# Side-chain swaps in a minibinder against a Streptomyces DUF7716 protein

The target is a DUF7716 domain-containing protein from Streptomyces.

Target sequence: MTLESVLRSINEIDDELIIYVPQAGHLSLASNVELLSLASVENVDPNLRYLLEVQLAKDVIETWSEWRNGTVPTVEEMFAAISYYAEWDSYIPVES

Starting binder: QLVQTKRIELADPDGNAVFRIRNLDPSRRYRATARVFYPGGPPEDVPPEARLEDGEMTVIVRAEYVPPGALVRARVTQLPQ

Here is the predicted structure of the unmutated complex.
Amino acid sequence: MTLESVLRSINEIDDELIIYVPQAGHLSLASNVELLSLASVENVDPNLRYLLEVQLAKDVIETWSEWRNGTVPTVEEMFAAISYYAEWDSYIPVES
Amino acid sequence: QLVQTKRIELADPDGNAVFRIRNLDPSRRYRATARVFYPGGPPEDVPPEARLEDGEMTVIVRAEYVPPGALVRARVTQLPQ
């Protein structure tokens, strides 16, 4: 599955799963994603890296929308918000 | 290293933000941190109060640390054994 497909269906995905992406390459909407349970993360494929938990991804998307008066993000805006959070440990600011 | 993050808008009648993080291993140690975010400003780290009971951690951020309109995020990190 791709990161794009995960983001488009995020509200139907189990909160307790964790998003893993390839170690190598640029993160993109086309990146392969594996959704792993907490019990599985001790044996994760070394070619994968943690991105963030599904519940955090939902929180990031929800925060993006709430800060923008309920605007529904495009999948590209979701990706930018998620990437920012994963990199900066913060919600992407509203640009003035 | 397990990271569980929750956020809450301030809705408590006394103004405190309360977070409950479940499914923690009671044999492990955890650290709670809290951060306050604004749509257009830099985030601020603030002190939380935390206790763990039966695999559930309660994290409290006192209202005096949360200005109106701010978003509070609590984070619980599992410590090394």

All structures here are computed, and every effect on binding comes from a calculated score rather than an experiment.

## V3D and R73K

The candidate with V3D and R73K is a poorer predicted binder than its parent, the best design so far. Binder Val3 has no steady contact, whereas Arg73 hydrogen-bonds to target Tyr85 and holds Asp89 by both backbone and charge. Lysine may not manage all three, but the new pose is too uncertain to tell.

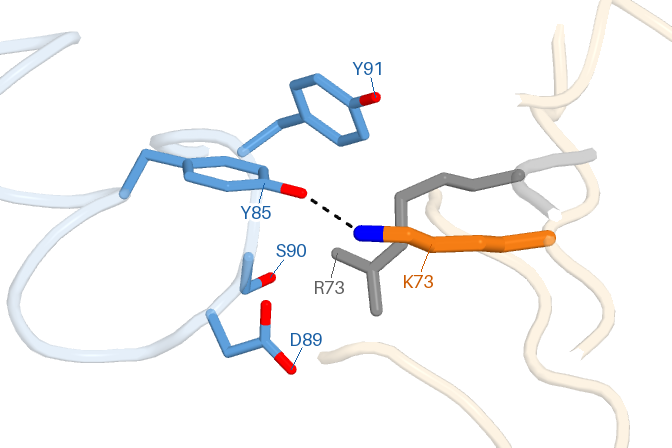
R73K beside target Tyr85 and Asp89, with the old side chain gray, the new one orange and target residues blue. Throughout, dashed lines are the polar contacts of just the one model drawn; the discussion ignores those that don't recur across predictions.

## Q4F and L71F

Q4F with L71F is disfavored by the calculation. In the parent, Gln4 grazes target Gln55, and Leu71 packs against target Thr63 and Tyr91. A phenyl ring may crowd the latter site, though no reliable pose emerges.

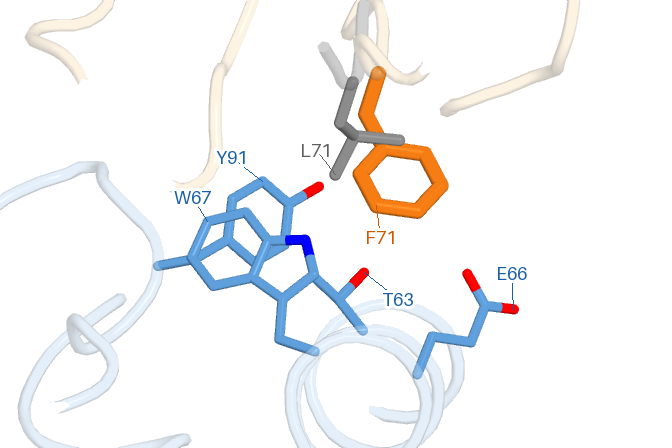
L71F with target Thr63, Trp67 and Tyr91.

## K6D and P39K

The predicted effect of K6D with P39K is negative. Binder Lys6 only brushes target Gln55, while loop residue Pro39 rests on target Trp67 and shares a backbone hydrogen bond with Val94. The candidate's own contacts are unresolved.

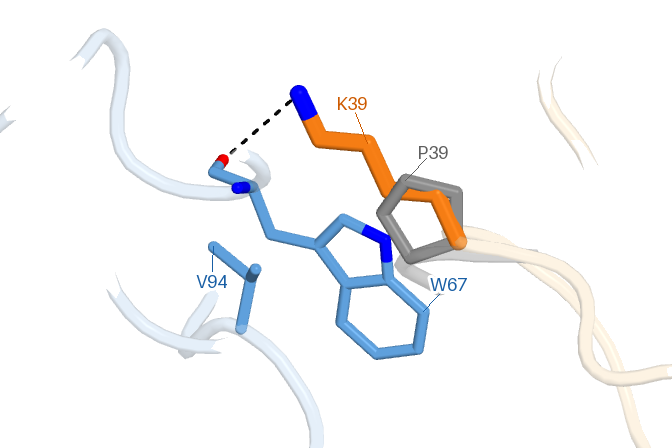
P39K with target Trp67 and Val94.

## F37P and Y38G

F37P with Y38G is far inferior by the score. Binder Phe37 packs on target Trp67, Ser90 and Tyr91, and Tyr38 skims Trp67. No dependable pose results, perhaps because the swaps remove two rings and put poor strand formers into strand 3.

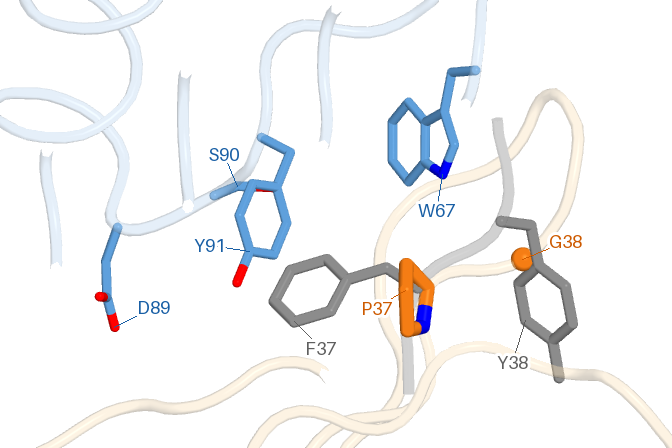
F37P and Y38G overlaid on the parent's pose, near target Trp67, Ser90 and Tyr91.

## T5E and L71F

With T5E and L71F, the candidate is less likely to bind, by the model, and its placement is uncertain. Binder Thr5 lies against target Leu56, a nonpolar partner ill-suited to glutamate. Phe71 again comes with a second swap, so its own effect remains unknown.

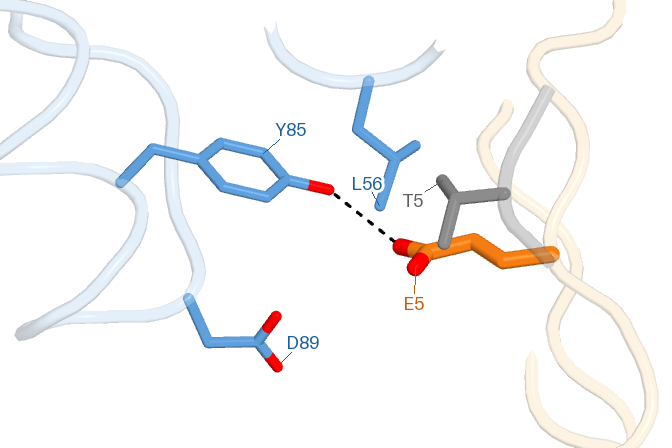
T5E with target Leu56, Tyr85 and Asp89.

## E9V and R73I

E9V with R73I gives a much poorer predicted binder, with no trustworthy pose. Valine removes a negative charge near target Glu66, but isoleucine cannot reproduce Arg73's polar bonds to target Tyr85 and Asp89. That loss plausibly outweighs any relief.

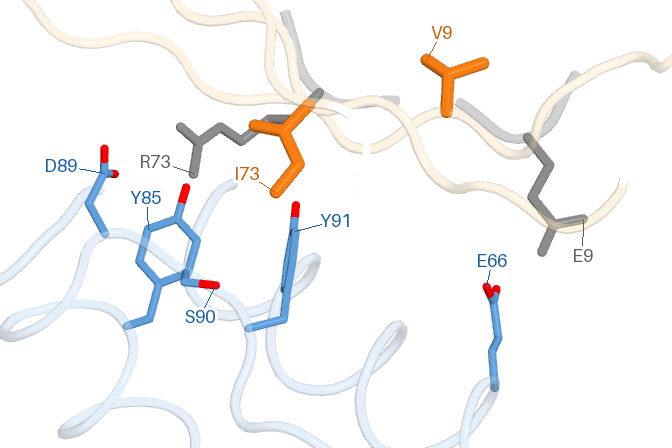
R73I and E9V overlaid on the parent's pose, near target Glu66, Tyr85 and Asp89.

## L10E and L71V

L10E with L71V is favored by the calculation and becomes the parent. Binder position 10 has no steady contact before or after. Position 71, on strand 7, keeps target Tyr91 and trades Thr63 for Trp67, while binder Gly69 gains a backbone hydrogen bond to Trp67.

There are apparent costs: binder Arg7 loses its salt bridge to target Asp59, Arg35 loses its bond to the Asp89 backbone, and Glu9 approaches the like-charged Glu62. The smaller valine may let the Gly69 loop settle closer, although neither swap is tested alone.

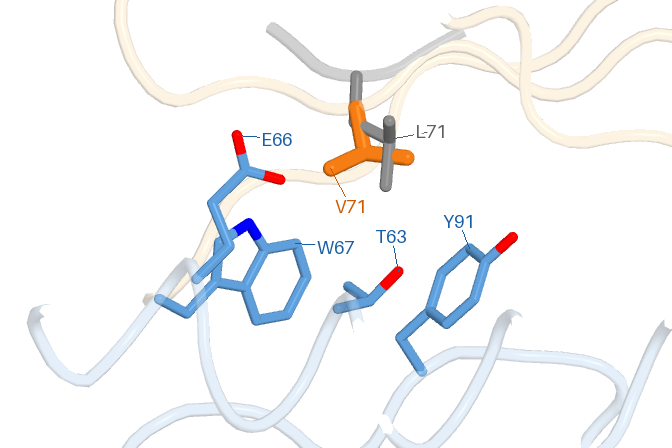
L71V with target Thr63, Trp67 and Tyr91.

## A11P

A11P is inferior by the score. Neither residue steadily touches the target, yet two backbone hydrogen bonds disappear, from binder Thr5 to target Gln55 and from Gly69 to Trp67. Proline may restrict its loop enough to shift the fit elsewhere.

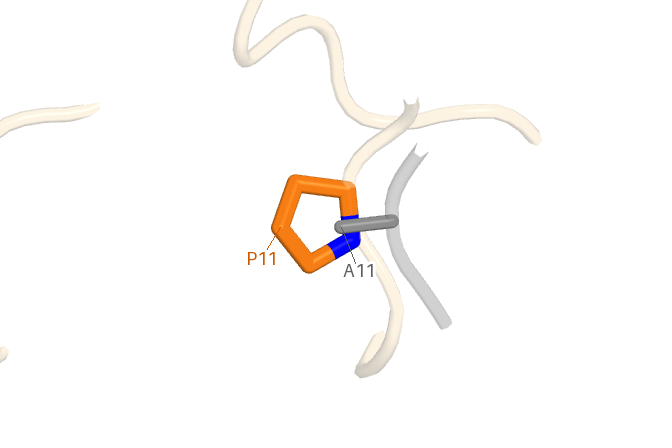
A11P, with no target residue near enough to draw.

## E9K

E9K makes a better predicted binder and is carried forward. The binder's glutamate sits near target Glu62, where like charges repel; lysine instead forms salt bridges with both Asp59 and Glu62. This single swap suggests that matching the acidic helical surface accounts for the gain.

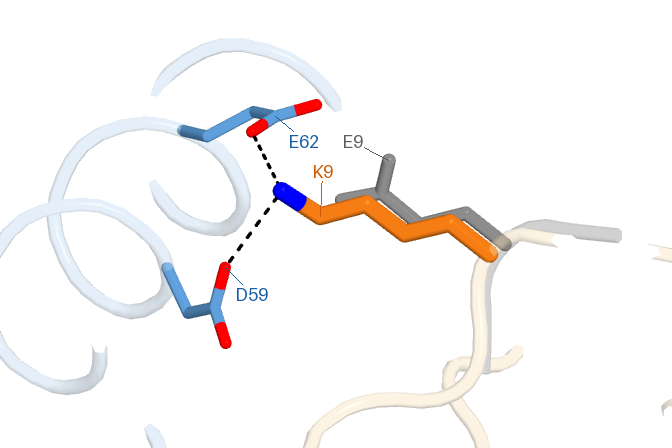
E9K with target Asp59 and Glu62.

## P39K

On its own, P39K has a negative predicted effect. Lysine keeps the Trp67 contact and the Val94 backbone bond on the target, and even packs on Val94. However, binder Gly69 loses its bond to Trp67, so proline's rigidity may help organize this region.

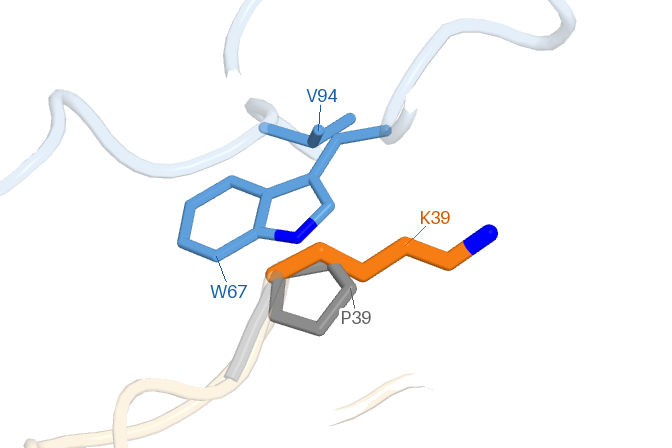
P39K with target Trp67 and Val94.

## L2I and A11P

L2I with A11P is strongly disfavored by the calculation. Neither position contacts the target steadily, before or after. Binder Arg7 gains a salt bridge to target Glu62, but the Lys9 bridge to Asp59 and the Gly69 bond to Trp67 are lost. These indirect changes do not clearly explain so large a drop.

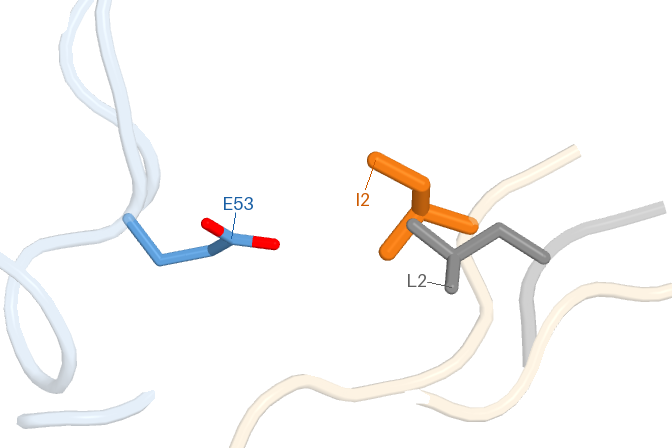
L2I with target Glu53.

## F37Y

F37Y leaves the candidate far less likely to bind, by the model. The ring still packs on target Trp67, Ser90 and Tyr91. Binder Arg73, however, gives up the Asp89 backbone and gains contacts with Asp59 and Tyr91, while Thr5 loses its bond to Gln55 and Lys9 its bridge to Asp59. One added hydroxyl seems enough to disturb the surrounding polar network.

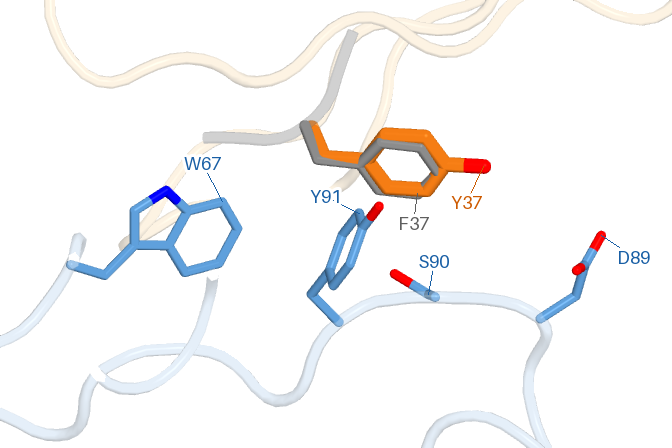
F37Y with target Trp67, Asp89, Ser90 and Tyr91.

## K9V and P39G

The predicted effect of K9V with P39G is strongly negative, and the pose is unresolved. Valine cannot form Lys9's salt bridges to target Asp59 and Glu62, and glycine lacks the ring that Pro39 lays on target Trp67. Either loss could contribute.

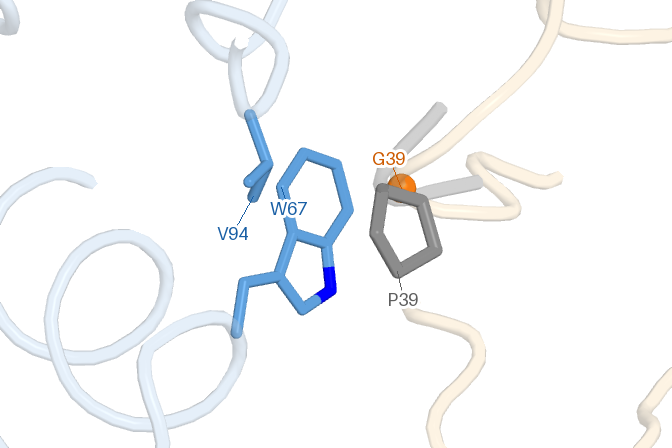
P39G overlaid on the parent's pose, near target Trp67 and Val94.

## R7S and F37M

R7S with F37M is a much poorer predicted binder. Arg7, on strand 1, packs on target Asp59, hydrogen-bonds to Thr63 and pairs with Glu66; serine offers only hydrogen bonds to Asp59 and Tyr91. Binder Lys9 picks up contacts with Thr63 and Glu66, while Gly69 loses Trp67. Met37 keeps phenylalanine's partners, though perhaps without the fit of a flat ring.

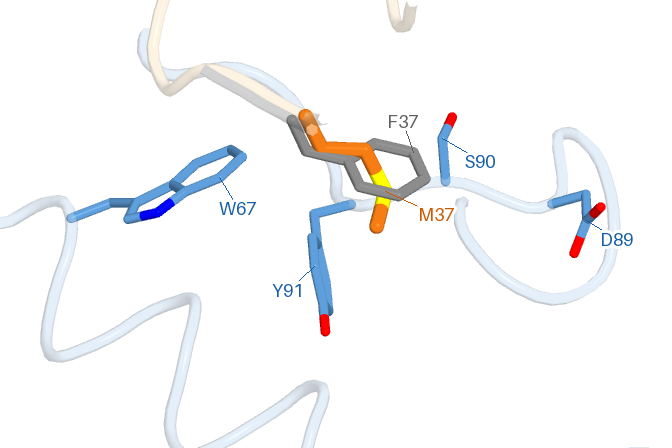
F37M with target Trp67, Ser90 and Tyr91.

## V71I

V71I is far inferior by the score. Isoleucine retains target Trp67 and Tyr91 and also reaches Thr63, but binder Gly69 loses its bond to Trp67. The earlier Leu71 likewise touches Thr63 without that bond, suggesting that even one extra carbon props the surfaces apart.

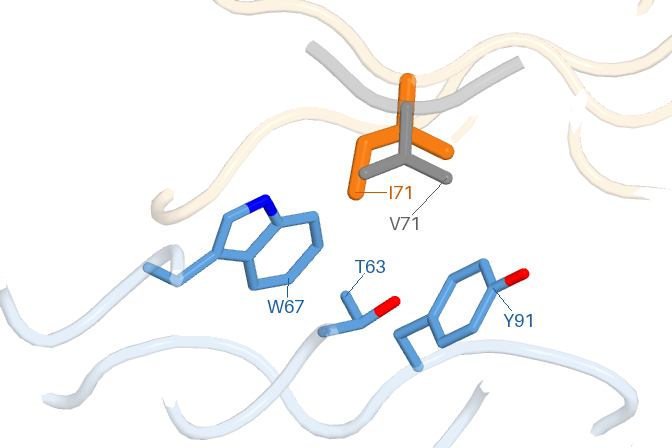
V71I with target Thr63, Trp67 and Tyr91.

## R73Y and R75N

R73Y with R75N is heavily disfavored by the calculation and yields no reliable pose. Both binder arginines on strand 7 form salt bridges with target Asp89. Their neutral replacements can hydrogen-bond, but presumably cannot make up for the missing charge.

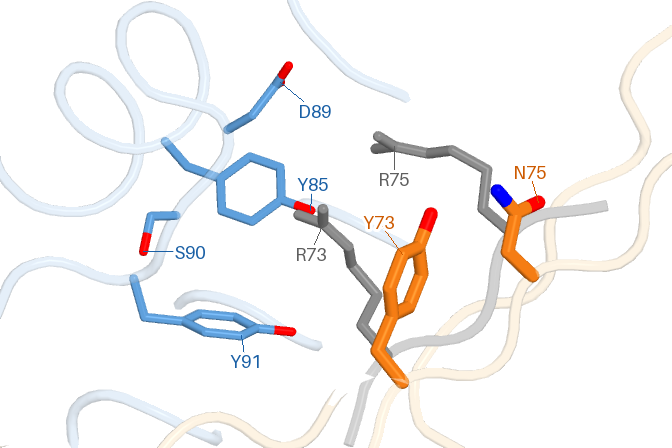
R73Y and R75N with target Tyr85 and Asp89.

## P42S and P43Q

P42S with P43Q is superior by the score and becomes the parent. Neither proline on binder strand 4 has a steady target contact, nor does Ser42, but Gln43 hydrogen-bonds to target Ser90. The gain could reflect that bond, a less constrained strand, or both.

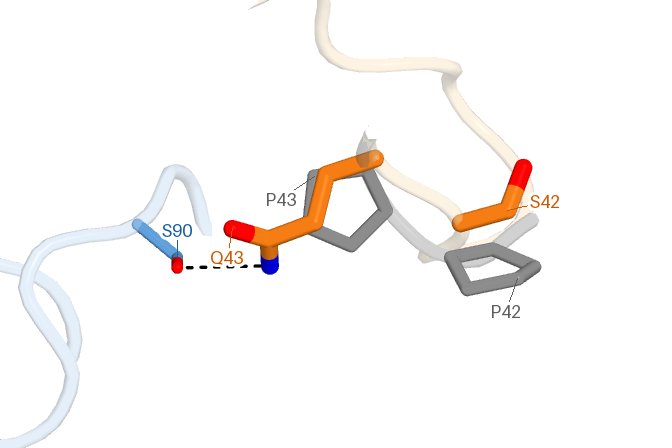
P43Q and P42S with target Ser90.

## K9R and Q43L

K9R with Q43L is about level by the score, so the parent stays. Binder Arg9 keeps the salt bridges to target Asp59 and Glu62, packs on Glu62 and adds a bridge to Glu66. Leu43 cannot hydrogen-bond through its side chain and merely grazes target Ser90. The effects may cancel, or both may be small.

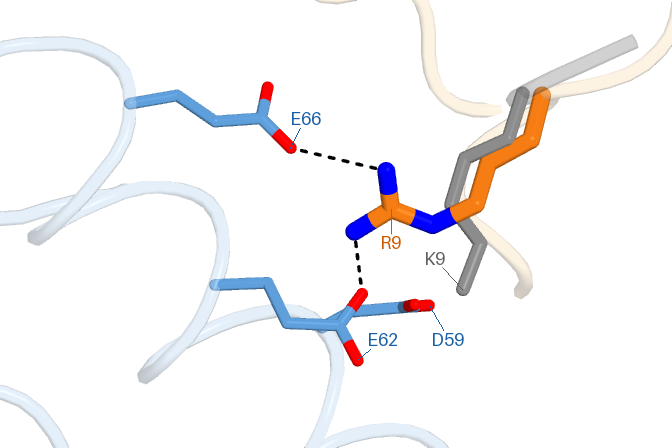
K9R with target Asp59, Glu62 and Glu66.

## The final design

The best design carries E9K, L10E, P42S, P43Q and L71V. It is a far better predicted binder than the starting design, and its interface is modelled with confidence.

Final binder: QLVQTKRIKEADPDGNAVFRIRNLDPSRRYRATARVFYPGGSQEDVPPEARLEDGEMTVIVRAEYVPPGAVVRARVTQLPQ

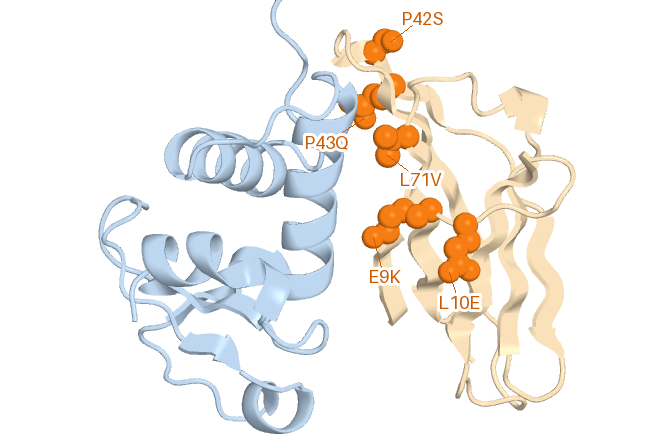
The final complex, with the target pale blue, the binder pale orange and side chains changed from the start as orange spheres.

## What the target wants from a binder

The predictions favor positive charge at two acidic sites. Binder Arg7 and Lys9 face target Asp59, Glu62 and Glu66, and arginine also appears acceptable at position 9. Binder Arg73 and Arg75 meet target Asp89, with Arg73 also bonding to Tyr85.

Around target Trp67 and Tyr91, they favor closely fitted nonpolar groups: binder Phe37, Pro39 and the compact Val71. Hydrogen bonds complete the interface, from binder Thr5, Pro39 and Gly69 to target Gln55, Val94 and Trp67 through the backbone, and from Gln43 to Ser90.

The calculations argue against an acid at binder position 9, proline at 11, tyrosine at 37, lysine at 39 and extra bulk at 71. Replacing the contacting arginines also fares badly, though always alongside another swap. Near Trp67, an added contact can accompany a poorer prediction, so the fit of the whole interface deserves more weight than any one new touch.